# Minibinder substitutions against a DUF192 domain-containing protein

The target is a DUF192 domain-containing protein from Moorellaceae.

Target sequence: MVLWNLTKQVVLAHQVRLACTFKERFKGWMGKQKLEDGEALLLYPCKGIHTWFLRFPLDILFLSKEGKVLLALKNFPPFRFSPWVLSSQAVVELPAGRILATNTSVGDKLVLYGREKSHDL

Starting binder sequence: EEYTLETLKEFMFFLIDKAEKNELTVDDLKELFDFMKKVAKARGVKEEDVTPTEATMKAMVNDIKNGDVDSFKNMLFDAFL

Backbone model:
Amino acid sequence: MVLWNLTKQVVLAHQVRLACTFKERFKGWMGKQKLEDGEALLLYPCKGIHTWFLRFPLDILFLSKEGKVLLALKNFPPFRFSPWVLSSQAVVELPAGRILATNTSVGDKLVLYGREKSHDL
Amino acid sequence: EEYTLETLKEFMFFLIDKAEKNELTVDDLKELFDFMKKVAKARGVKEEDVTPTEATMKAMVNDIKNGDVDSFKNMLFDAFL
């Protein structure tokens, strides 16, 4: 999947992964994951995140049901709890610097395309 | 009790179970965030940067009561991906 900022006419990420809650991945992972350039992690449904197992900052986008950016957090540090955004339906985690590099702002419209399967979340 | 990432993970699983049973309270969240502060202190991180407001905790509990348990679960499990 590719994440587009339609408003800014720019690709945010070339490889978007959907985060799922599962015990087996939880057992095998302990603060060792990082996002590579061109990657994004999509959490759905989601209204907030924490960075308690990270060793590096992230860029974070909160999205409405329609894909509108509700809040953009640049260079969000480890060991923090994000705001709980009541109207958020999805959160996108990006490598730090991606929001600035794409000039992504609150109010921008994002879209995912290249999906081959429906998402049951 | 030990304040480690492993014991925090175990406590997070316990709270997810309470949320799925619609038994999670604001006091449970206060306990979680107090636990996280102690884990942060053990790791040399400043505690005051980690606590949500009581208003935020009430909003989380209300969302769970209105059927949005998955946002809470996704918030807790995000750090493990």

All structures and binding outcomes here are predicted, not measured.

## Trial 1: F72E

Binder F72, in helix 4, only grazes target W84. Taken on its own, F72E is predicted to disfavor binding. The variant cannot be placed reliably on the target, so contacts offer no explanation. The phenylalanine may support the binder's own fold.

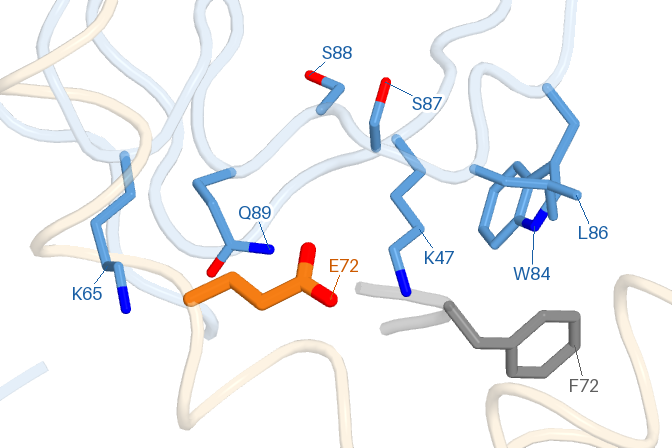
F72E overlaid on the parent pose near target K47, W84 and L86, with the old side chain gray, the new one orange and target residues blue. Only one of the repeated predictions is pictured each time, with dashes for its possible hydrogen bonds; some don't hold up in repeat predictions, and the text doesn't count them.

## Trial 2: R43W and A59I

Binder R43 (helix 2) rests on target F79, while A59 (helix 3) brushes target W84 and L86. Scored against the target, the variant shows essentially no change in predicted affinity. W43 meets target F53 instead, and I59 lies against target L86. The added hydrophobic bulk may mostly trade one contact for another.

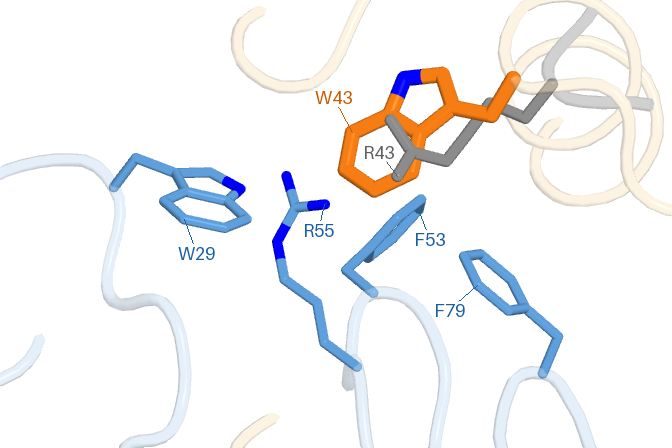
R43W with target W29, F53, R55 and F79.

## Trial 3: L5I and P52N

Binder L5 (helix 1) touches target M30 and F53, and loop residue P52 touches target F81. The predicted annotation for the pair is affinity-neutral. I5 retains only target F53 and N52 has no steady partner, suggesting that the lost contacts matter little here.

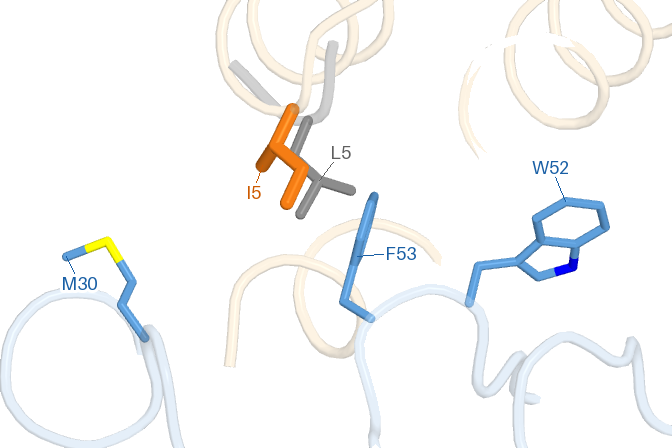
L5I with target M30, W52 and F53.

## Trial 4: A79K and L81I

In the binder's tail, A79 skims target W29 and H50, and L81 skims target A19, R25, Q33 and L41. Together, the substitutions appear binding-neutral in the prediction. K79 forms a salt bridge with target E93 and I81 contacts target F26. The cost of stripping water from the charges may offset their attraction.

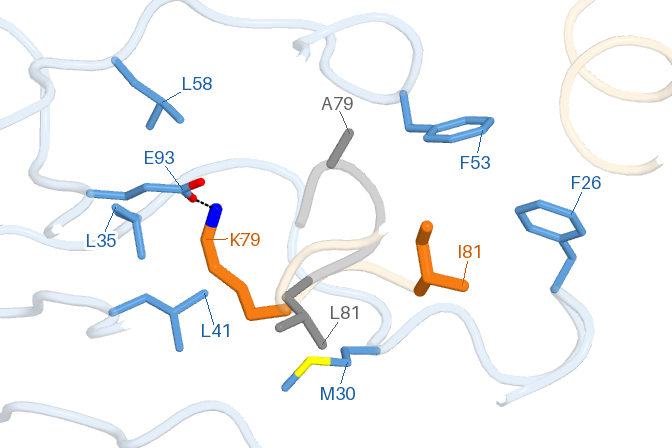
A79K and L81I near target F26 and E93, with the old binder overlaid on the new pose.

## Trial 5: D70Y and S71K

In binder helix 4, D70 sits against target P45, while S71 hydrogen-bonds to the target's C46 backbone and contacts its K47 and W84. The variant shows a loss in computed affinity. No dependable binding arrangement emerges. Lysine may be too large for the serine's site, but the two effects are not separated.

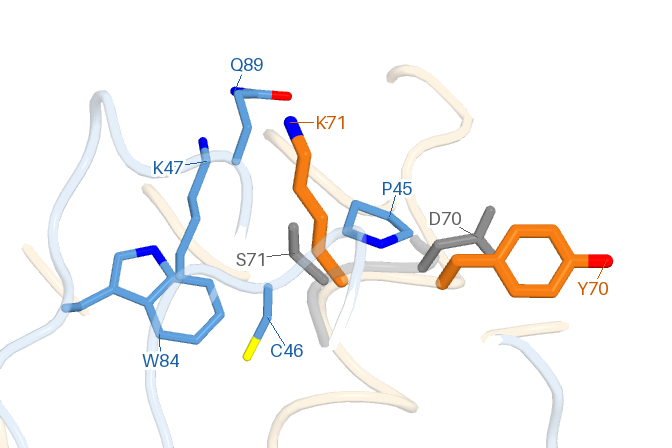
D70Y and S71K with target P45, C46, K47 and W84.

## Trial 6: A79G and L81Q

Binder A79 and L81 make only glancing contacts, including target H50 and Q33 respectively. The pair is predicted to be affinity-enhancing, and the variant replaces the start as the parent sequence. Q81 makes a backbone-to-backbone hydrogen bond with target Q33, G79 brushes target H50 and F53, and binder helix 1 gains contacts with target W52 and F53. A more flexible, polar tail may settle more easily, though neither substitution is tested alone.

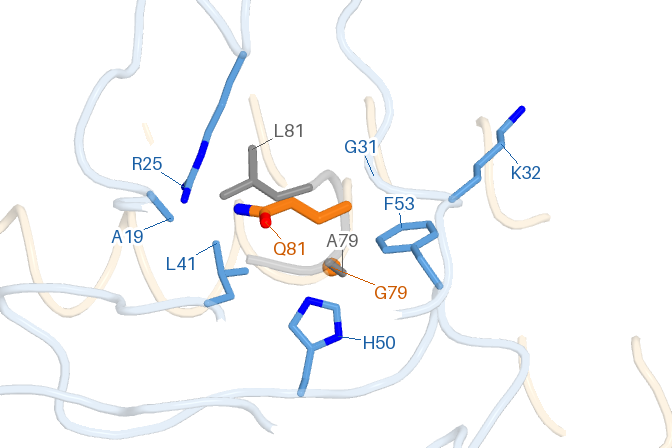
A79G and L81Q with target R25, K32, H50 and F53.

## Trial 7: K9L and M36L

Binder K9 (helix 1) lies against target M30 and F53. M36 (helix 2) contacts target H50, W52 and F81, and its backbone hydrogen-bonds to that tryptophan. Together, the substitutions are predicted to strongly disfavor binding. The modelled complex is too uncertain to show why. Branched leucine may fit poorly in place of either long, flexible side chain.

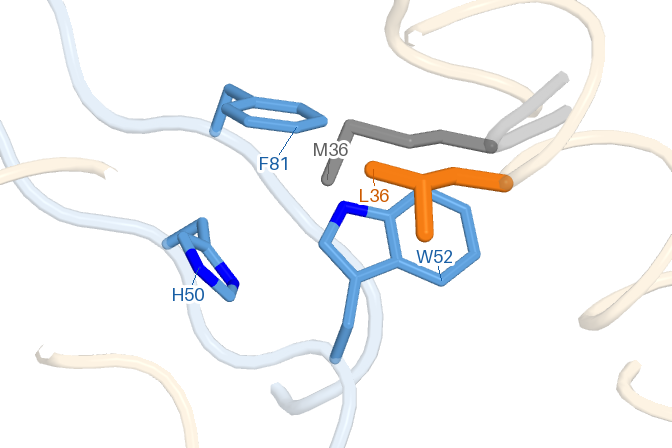
M36L with target H50, W52 and F81.

## Trial 8: D63E

Binder D63, in helix 3, forms a salt bridge with target K47. Scored against the target, D63E gives a loss in predicted affinity. E63 touches target K47 and L86 and hydrogen-bonds to target W84, but the salt bridge disappears, as do some binder helix 1 contacts. The extra methylene probably misplaces the charge.

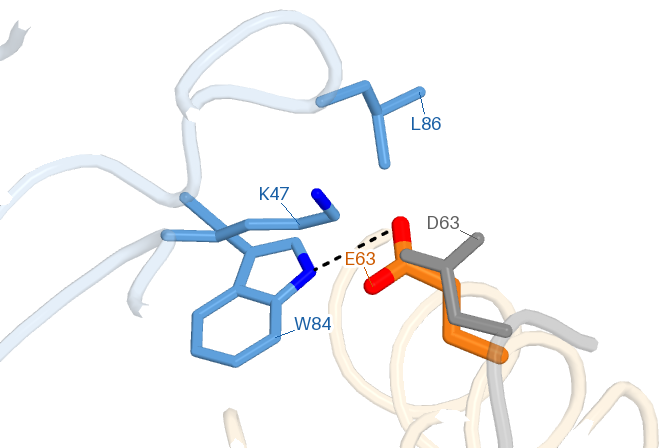
D63E with target K47, W84 and L86.

## Trial 9: D78E

Binder D78, in helix 4, touches target L43 and sits near the like charge of target E93. The computed annotation for D78E is affinity-neutral. E78 adds contacts with target I49 and E93, while binder Q81 loses its backbone bond. Keeping the acid presumably keeps the repulsion.

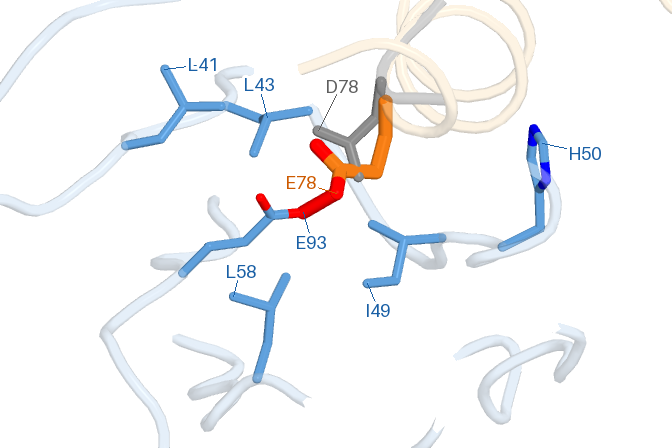
D78E with target L43, I49 and E93.

## Trial 10: M36A and K46P

Binder M36 contacts target H50, W52 and F81, and loop residue K46 grazes target R80. Taken together, the substitutions are predicted to be binding-neutral. A36 still reaches target W52 and F81, and P46 remains peripheral. Binder M12 and L32 now meet target F81, perhaps compensating for the smaller side chain.

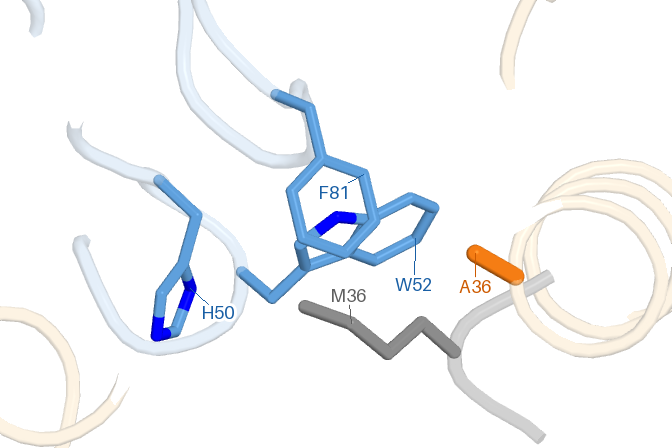
M36A with target H50, W52 and F81.

## Trial 11: D78S

Binder D78 still lies against target L43, close to the acidic target E93. D78S gives a gain in predicted affinity and joins the parent sequence. S78 contacts target I49 and hydrogen-bonds to the target's H50 backbone, which also pairs with the backbone of binder G79. Unlike glutamate, serine removes the like charge, which probably helps the segment settle.

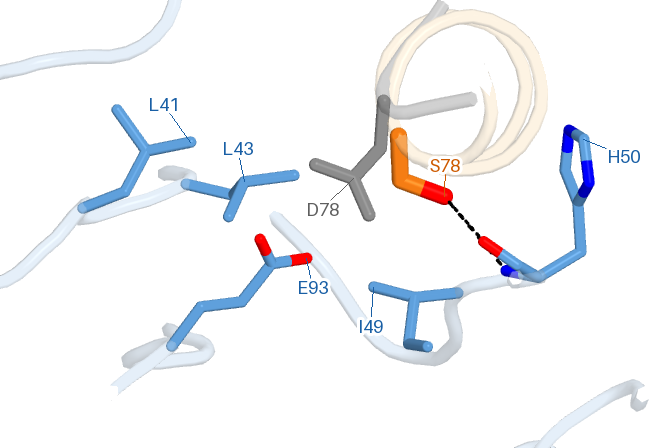
D78S with target I49, H50 and E93.

## Trial 12: A40L and D49P

Binder A40 (helix 2) touches target W52, while loop residue D49 has no stable target contact. The pair is predicted to be strongly affinity-enhancing, and both enter the parent sequence. L40 spans target W52 and F53. Target W52 also gains contacts with binder P49 and F33, and a hydrogen bond to the binder's V50 backbone. Enclosing this tryptophan likely explains the gain, though each substitution's share is unknown.

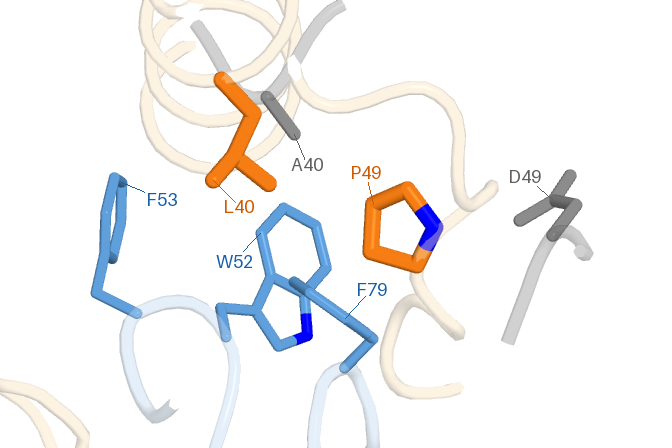
A40L and D49P with target W52, F53 and F79.

## Trial 13: L5W and L40W

Binder L5 now contacts target W29 and F53, and L40 contacts target W52 and F53. Together, the substitutions appear to disfavor binding in the model. W5 loses target W29, and W40 exchanges target F53 for F79. One or both rings may be too bulky for this aromatic surface.

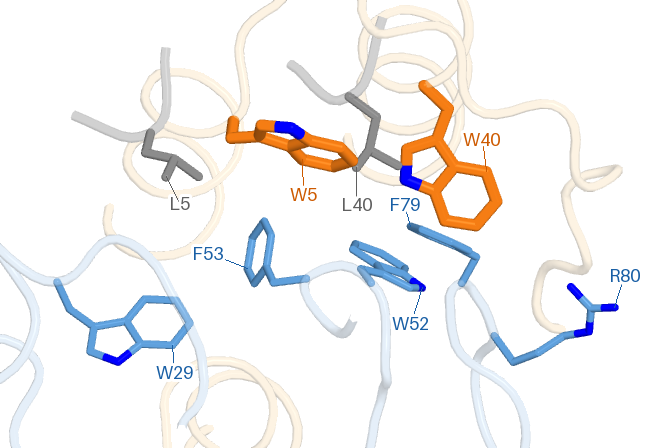
L5W and L40W with target W29, W52, F53 and F79.

## Trial 14: K37Y

Binder K37, in helix 2, leans on target W52. Scored against the target, K37Y leaves predicted affinity about unchanged. Y37 hardly reaches the tryptophan, suggesting that this contact is dispensable.

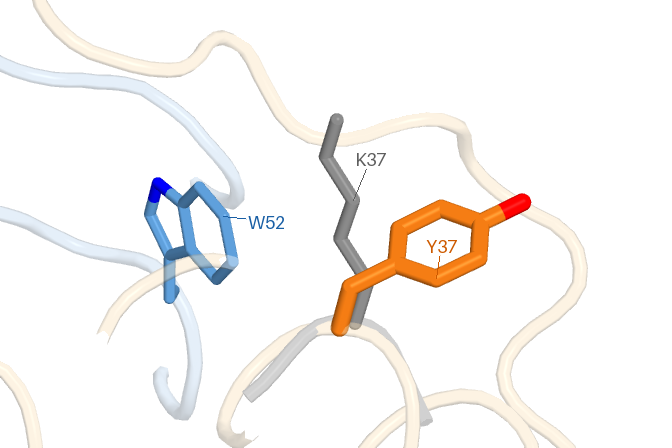
K37Y with target W52.

## Trial 15: P49D and G79D

Binder P49 rests on target W52, and the G79 backbone hydrogen-bonds to the backbones of target H50 and F53. The predicted annotation is strongly affinity-reducing. The binder shifts, D49 finds no steady partner, and D79 hydrogen-bonds to target H50 without the former backbone pairing. Uncovering target W52 and disrupting that pairing could both contribute.

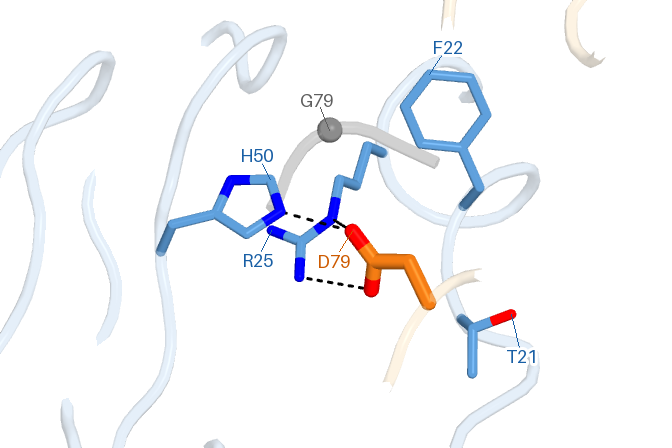
G79D near target F22, R25 and H50, with the old binder overlaid on the new pose.

## Trial 16: D63W

Binder D63 forms a salt bridge with target K47 and, in this parent sequence, a hydrogen bond with target W84. Taken on its own, D63W is predicted to strongly disfavor binding. W63 lies against target K47 and L86 but makes neither polar interaction. As with glutamate, packing seems a poor replacement for the salt bridge.

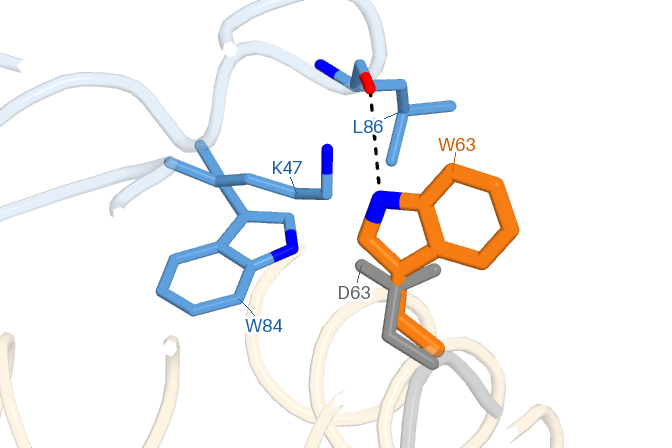
D63W with target K47, W84 and L86.

## Final sequence: A40L, D49P, D78S, A79G and L81Q

The best design comes from trial 12 and is predicted to bind far better than the start.

Final binder sequence: EEYTLETLKEFMFFLIDKAEKNELTVDDLKELFDFMKKVLKARGVKEEPVTPTEATMKAMVNDIKNGDVDSFKNMLFSGFQ

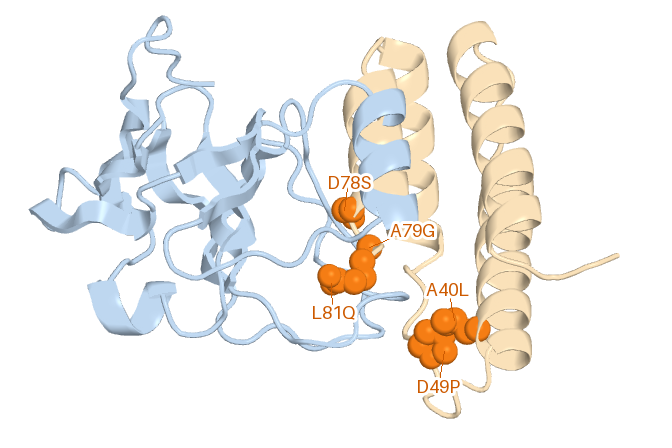
The final complex, with the target pale blue, the binder pale orange and side chains that differ from the start as orange spheres.

## What the predictions favor

The predictions favor nonpolar cover over the target's aromatic residues. Binder F33, M36, L40 and P49 surround target W52, while L5, L8 and F80 meet target F53, and M60 and M75 cover target F81 and W84. Leucine at 40 paired with proline at 49 gives the largest predicted gain.

At the binder's polar contacts, small residues are favored: aspartate at 63 for target K47, serines at 71 and 78 for the backbones of target C46 and H50, and glycine at 79, introduced with Q81, for backbone pairing.

On the binder, the predictions argue against an acid at 78, a longer side chain at 63 and glutamate at 72. They also disfavor D70Y with S71K, K9L with M36L, L5W with L40W, and P49D with G79D, though only as pairs.